Researcher: How does a small helical binder grip a site where exposed aromatic rings sit among charged loops? The target is the putative protein PTGES3L, from Boreoeutheria.

Target sequence: MERQPARTLWYDRPKYVFMEFCVEDSTDVSVLIEDHRVVFSCRNGDGVELYNEIEFYAKVNSKDSQDKRSGRSITCFVRKWKEKVAWPRLTKEDIKPVWLSVDFDNWRDWEGDDEVELAQVEHYAEDDSDS

Starting binder, 66 residues: NEEEYKLIEEIEDLKEMIAAIRKVLAELAGDNSEEGRKYKKMFKRRLARLERMLKKKEEELKKLQQ

Structure prediction before any mutation:
Amino acid sequence: MERQPARTLWYDRPKYVFMEFCVEDSTDVSVLIEDHRVVFSCRNGDGVELYNEIEFYAKVNSKDSQDKRSGRSITCFVRKWKEKVAWPRLTKEDIKPVWLSVDFDNWRDWEGDDEVELAQVEHYAEDDSDS
Amino acid sequence: NEEEYKLIEEIEDLKEMIAAIRKVLAELAGDNSEEGRKYKKMFKRRLARLERMLKKKEEELKKLQQ
Repeated sequence: MERQPARTLWYDRPKYVFMEFCVEDSTDVSVLIEDHRVVFSCRNGDGVELYNEIEFYAKVNSKDSQDKRSGRSITCFVRKWKEKVAWPRLTKEDIKPVWLSVDFDNWRDWEGDDEVELAQVEHYAEDDSDS
Repeated sequence: NEEEYKLIEEIEDLKEMIAAIRKVLAELAGDNSEEGRKYKKMFKRRLARLERMLKKKEEELKKLQQ
């Protein structure tokens, strides 16, 4: 029987990749962050075993990475080995699992200081039909 | 010539990221759901930013190699 994955959200910043395993009332939580992958398992509030194994897009610094648990989820703060590299996806494989999505509420454009400033100007000028 | 090698590595990294995002966008081309449209918009924006960074860094490398 295939183990069920937890719904997972992600986004990145210059120094970190942020992940959230969306599991309420979890028990038996295990998070193993390694330089090239993370392995997550737990039991949800209904007693169902959840399991995720994710190979990262690029190397991370597992020693500087951590996880934090709340009643609503488990969040991983994964330190990028190479800073300021914009990850095109969370995973090494070019296949997006159905349970993995970008955290749209926390996504920010940060690539290049000049590009960030230009993007802010474009944002404020959206749907501007005046000359 | 540490500056030159660092810049070459950055350019190669950018090319890899750009190629990966283009593949993601190609796989999403037929996904017209609201979530799929948000995903495409977000990665199209990141793609555009990375392409501008690549062009800038290639120009910088050319100047260093004069």

Modeller: It has to cover nonpolar surface while giving nearby charges partners or water. Initially, helix 1 lies along target K82 to P88, and helix 2 meets target F104, W107 and an acidic loop. All structures and binding changes here are computed, with none confirmed by measurement.

Researcher: Taking the starting design as the reference, would E27V/R46M/R52K hold the target more firmly?

Modeller: No, far less firmly, by prediction. No reliable pose emerges. Binder R46 had salt bridges to target D12 and E111, which methionine cannot form, though the other edits may contribute.

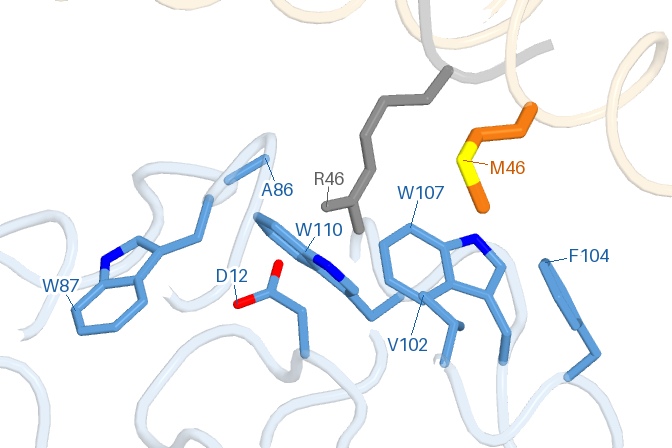
R46M near target D12, W87 and W107, with the old side chain gray, the new one orange and target residues blue. Each close-up shows one of several predicted models, with close polar atoms joined by dashes; the description keeps to bonds found in a majority of the models.

Researcher: How does I21F/K38Q change affinity?

Modeller: It probably raises it, and this becomes the reference. Binder I21 touched only target P88, whereas the broader ring of F21 spans A86, W87 and P88, a plausible source of the gain. Binder Q38 keeps the contact with target F104. The pose also shifts, so credit is uncertain.

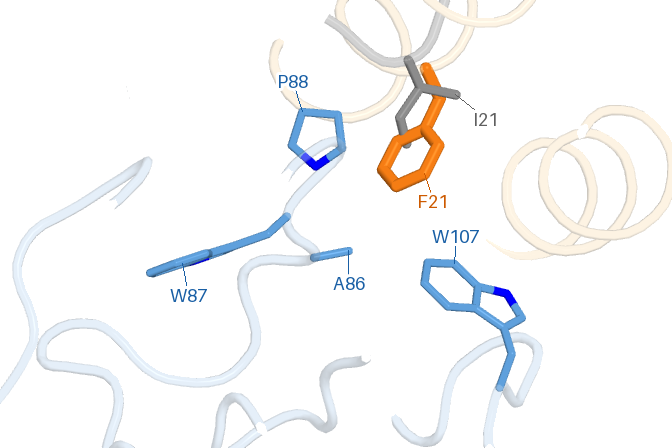
I21F beside target A86, W87 and P88.

Researcher: Say we engineer in E2K/L50F. Gain, loss or no real change?

Modeller: A predicted gain, and both edits carry forward. Binder position 2 has no lasting contact either way. On helix 2, L50 rested on target W110, and F50 reaches A86 too, suggesting fuller nonpolar coverage.

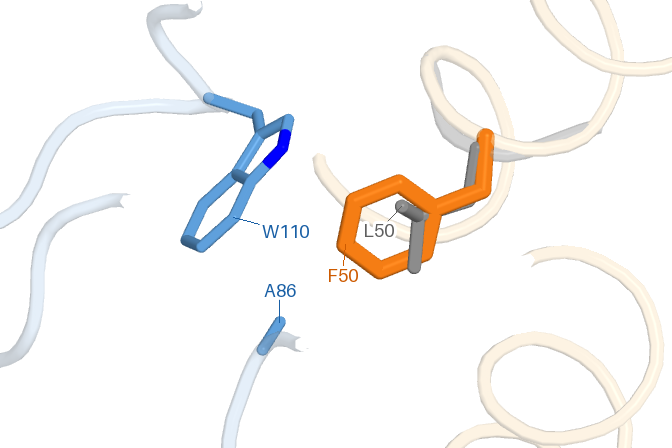
L50F beside target A86 and W110.

Researcher: How does Q38R/F43Q/K56E look for binding?

Modeller: Poor, with a large predicted drop. Binder Q43 hydrogen-bonds to the backbone of target P88 and still touches W107, but loses phenylalanine's packing on the proline. The bond may not repay that loss. Binder R38 stays on target F104, and position 56 remains uninvolved.

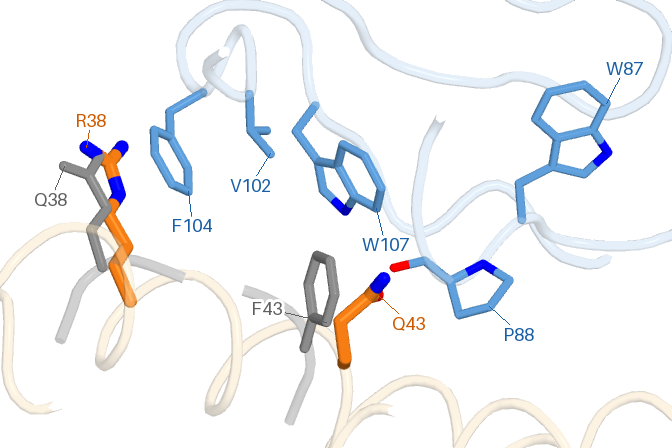
F43Q and Q38R near target P88, F104 and W107.

Researcher: Imagine a version differing only by D13E/A20E/R45Y. How does it compare?

Modeller: Its expected affinity is much lower. Binder Y45 gives up the salt bridge to target D109 and merely grazes R108, while binder E20 puts a charge against nonpolar target P88. Either could hurt. Binder E13 preserves the bridge to target K82.

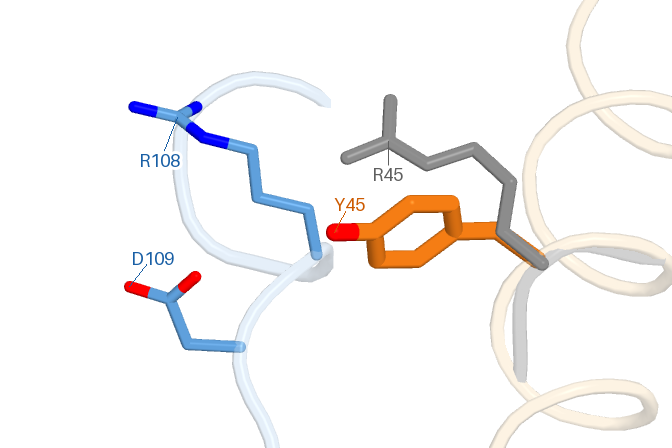
R45Y near target R108 and D109.

Researcher: True or false: K23N/F50L would outperform the reference.

Modeller: False, it is predicted to fall far short. Binder L50 sits against target E111, leaving the A86 and W110 surface that phenylalanine covered. Binder K23 only brushed target D94, so the lost ring seems the likelier cause.

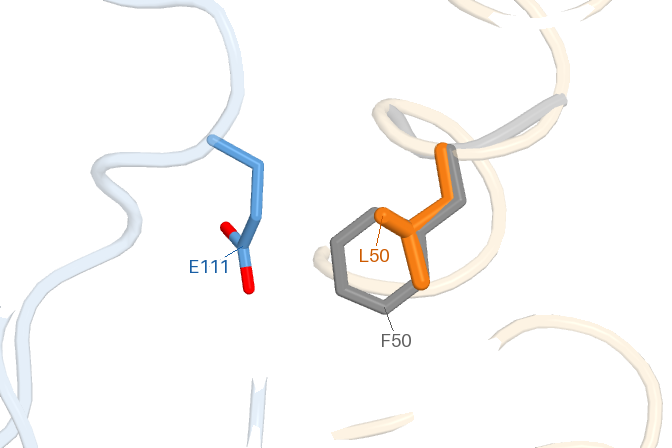
F50L near target E111, with the old binder laid onto the new pose.

Researcher: Would M17E/A20I/F50L give a firmer hold?

Modeller: No, a much weaker one is predicted, with no dependable pose. The edits put charge where binder M17 met target V85, add bulk beside target P88 and remove the F50 ring. Their effects cannot be separated.

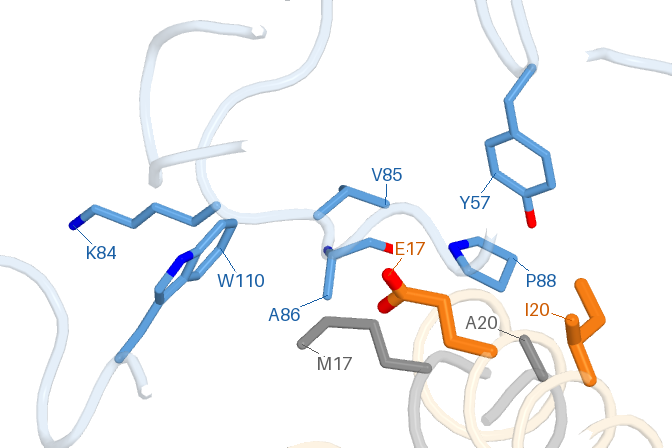
M17E and A20I near target V85, A86 and P88.

Researcher: What does A20L/E35D/M53Q do to affinity?

Modeller: It probably lowers it sharply, and the pose is again unresolved. Previously, binder A20 touched target P88, binder E35 paired with target K96, and binder M53 lay on target W110. Leucine may crowd the proline, but that is conjecture.

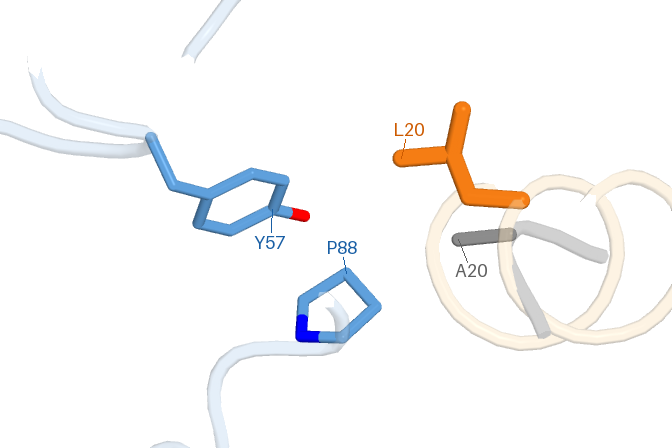
A20L near target Y57 and P88.

Researcher: Suppose we introduce F21I/F43Q. Gain, loss or neither?

Modeller: A large computed loss. Binder I21 hardly reaches target P88, where the ring covered A86 through P88. Binder Q43 bonds to the P88 backbone but loses packing on P88 and W107. Stripping both rings probably leaves this patch poorly covered.

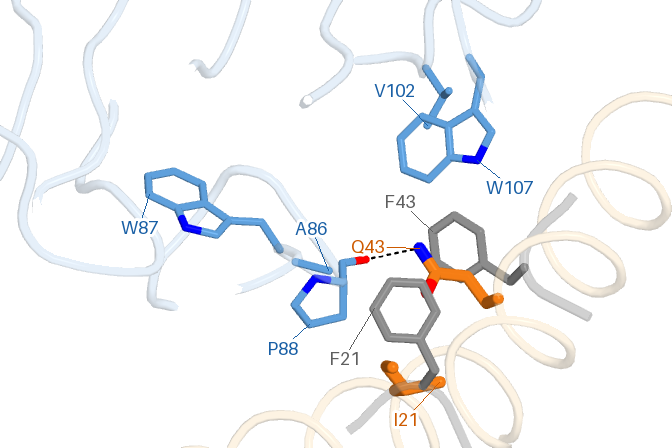
F43Q and F21I around target W87, P88 and W107.

Researcher: How does D13T/F43Y look?

Modeller: Promising: predicted binding improves, making this the reference. Binder Y43 keeps the packing on target P88 and W107 and adds a hydrogen bond to the P88 backbone, apparently combining what phenylalanine and glutamine offered separately. Binder T13 replaces the salt bridge to target K82 with a hydrogen bond, and its share is unknown.

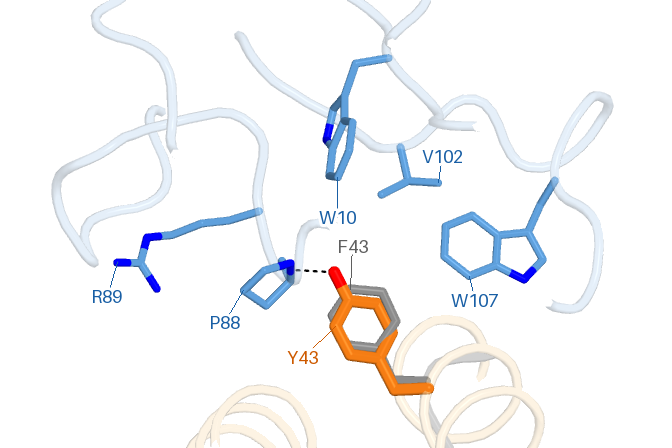
F43Y beside target P88 and W107.

Researcher: How would a version with E16Y/M17N/Y39V compare?

Modeller: Its modelled affinity is higher, and all three edits stay. Binder position 16 had no stable contact, but tyrosine hydrogen-bonds to target Y57 and rests on V85. Binder N17 retains methionine's packing on target V85 and A86, and its amide bonds to the K84 and A86 backbone. These additions may outweigh binder V39 losing target V102 while keeping F104.

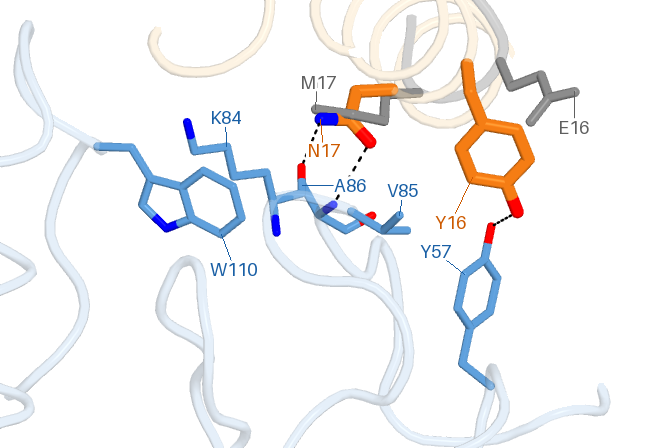
M17N and E16Y near target Y57, K84, V85 and A86.

Researcher: True or false: M42L/R46L would beat the reference.

Modeller: False, it would underperform badly in the prediction. Binder L42 still touches target F104 and W107, and binder L46 still touches target W107 and W110. The salt bridge to target D12 disappears, suggesting that packing alone is insufficient at 46.

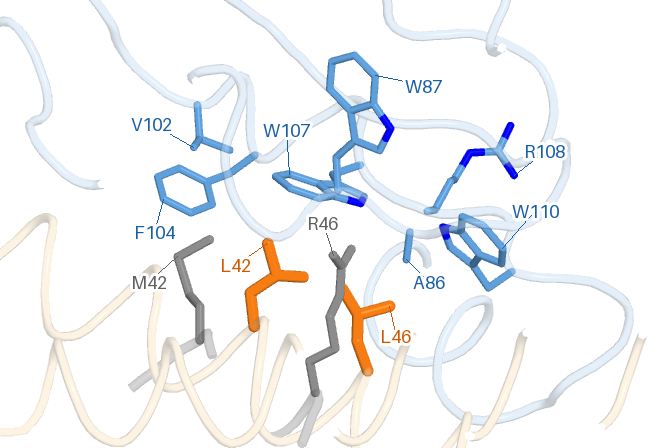
R46L and M42L near target F104, W107 and W110.

Researcher: Would L28R/M53S tighten the grip?

Modeller: No, the predicted hold is about the same, so the reference stands. Binder R28 lies against target K96, which leucine only skimmed, but like charges cannot form a salt bridge. Binder position 53 now has no persistent contact with either side chain.

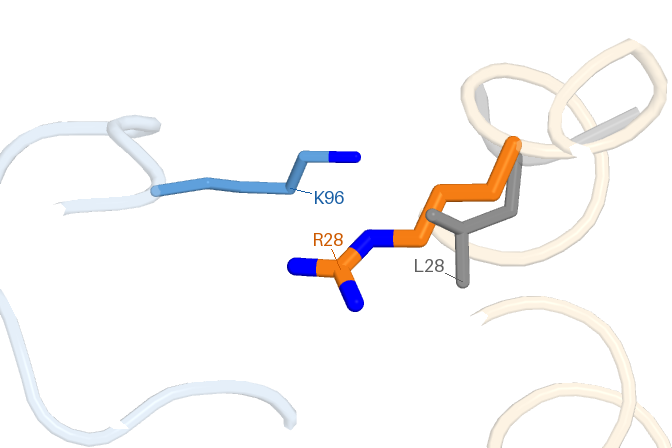
L28R beside target K96.

Researcher: How does E27K/L28Q/F50V affect affinity?

Modeller: It probably lowers it greatly. Binder K27 turns a repulsion with target D94 into a salt bridge, and Q28 loses only a marginal contact. However, binder V50 keeps target W110 without reaching A86, and helix 1 loses packing on target V85 and W87. Those losses may dominate.

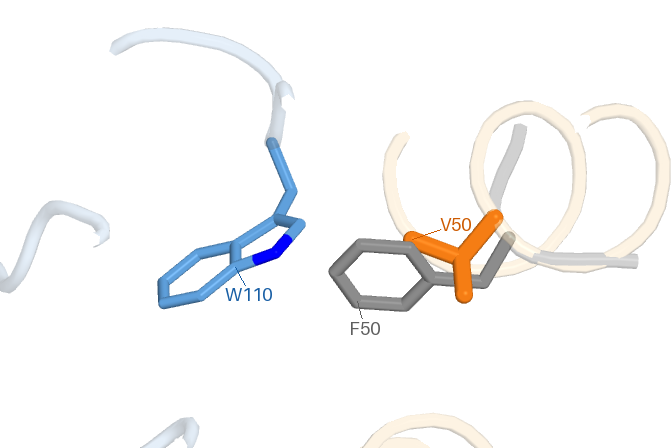
F50V beside target W110, with the old binder laid onto the new pose.

Researcher: Say we put in V39I/R46M. Gain, loss or no change?

Modeller: A steep predicted loss. Binder I39 meets target F104 as valine did. Binder M46 touches target D109 and W110 but loses W107 and the D12 salt bridge, again pointing to a need for arginine.

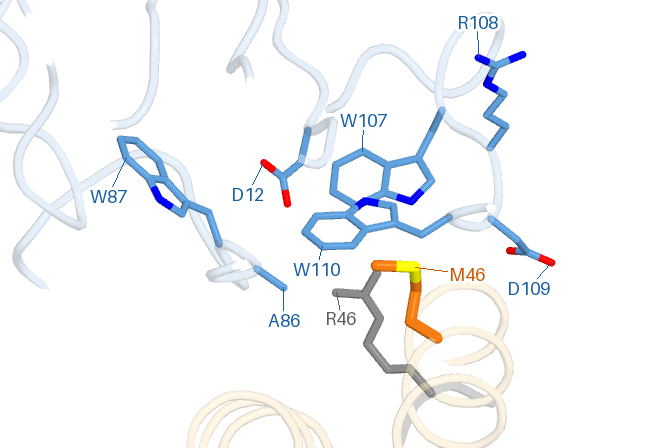
R46M near target D12, W107, D109 and W110.

Researcher: How does F21T/V24F look?

Modeller: Poor, as predicted binding deteriorates. Binder T21 loses the ring's contacts with target A86, W87 and P88. Binder F24 touches only P88, as valine did, so a ring one helical turn along seems no substitute.

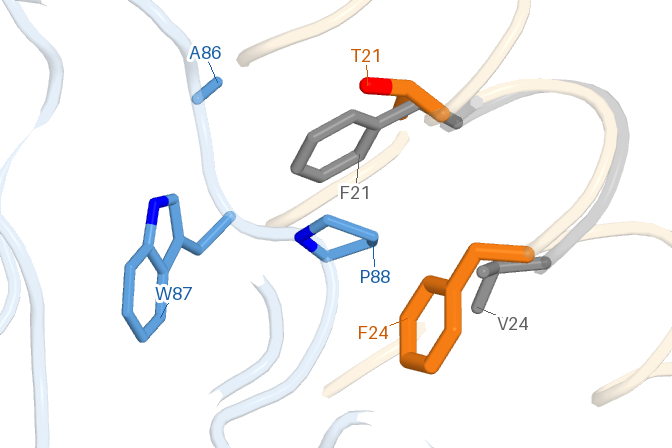
F21T and V24F near target A86, W87 and P88.

Researcher: Imagine the reference with E27H/Q38M. How does affinity compare?

Modeller: It is expected to be roughly unchanged, and neither edit is kept. Binder H27 removes the like-charge pairing with target D94, and M38 stays on target F104. Binder E35 gains a salt bridge to target K96, so the contacts do not explain the tie.

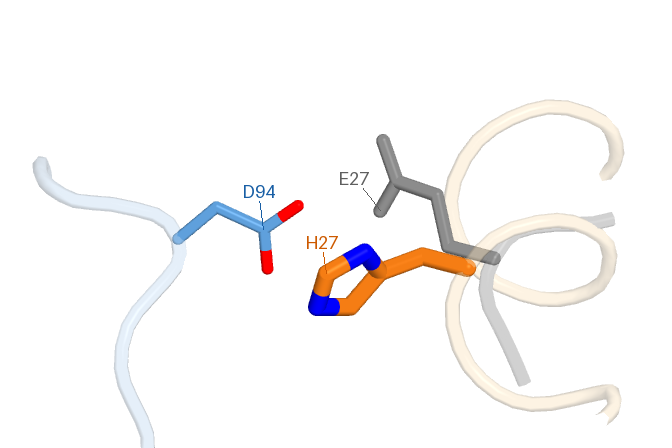
E27H near target D94.

Researcher: Which design comes out best overall?

Modeller: The one carrying E2K/D13T/E16Y/M17N/I21F/K38Q/Y39V/F43Y/L50F. It is predicted to bind far better than the start, with a confidently modelled interface.

Final binder: NKEEYKLIEEIETLKYNIAAFRKVLAELAGDNSEEGRQVKKMYKRRLARFERMLKKKEEELKKLQQ

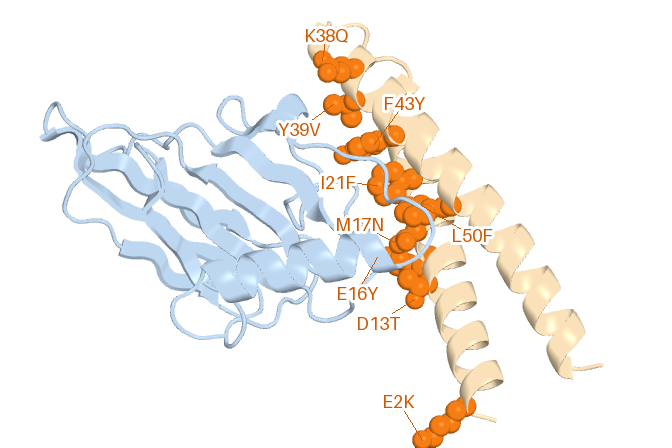
The final complex, with the target pale blue, the binder pale orange and side chains that differ from the start as orange spheres.

Researcher: What does this target want from a binder?

Modeller: Every step combines edits, so individual roles are inferred. The predictions favor aromatic rings at binder positions 21, 43 and 50, covering target A86 to P88, W107 and W110, with tyrosine at 43 also bonding to the backbone. They favor binder Y16 and N17 for hydrogen bonds to target Y57 and the loop from K84 to A86. Binder R46 pairs with target D12, supported by binder R45 and R49 against target D109 and E111, while binder V39 and M42 cover target F104.

The predictions argue against shrinking those three rings, replacing R46 with a nonpolar residue and, more tentatively, enlarging A20. Improving the charge match with target D94 brings no predicted benefit in the combinations tried.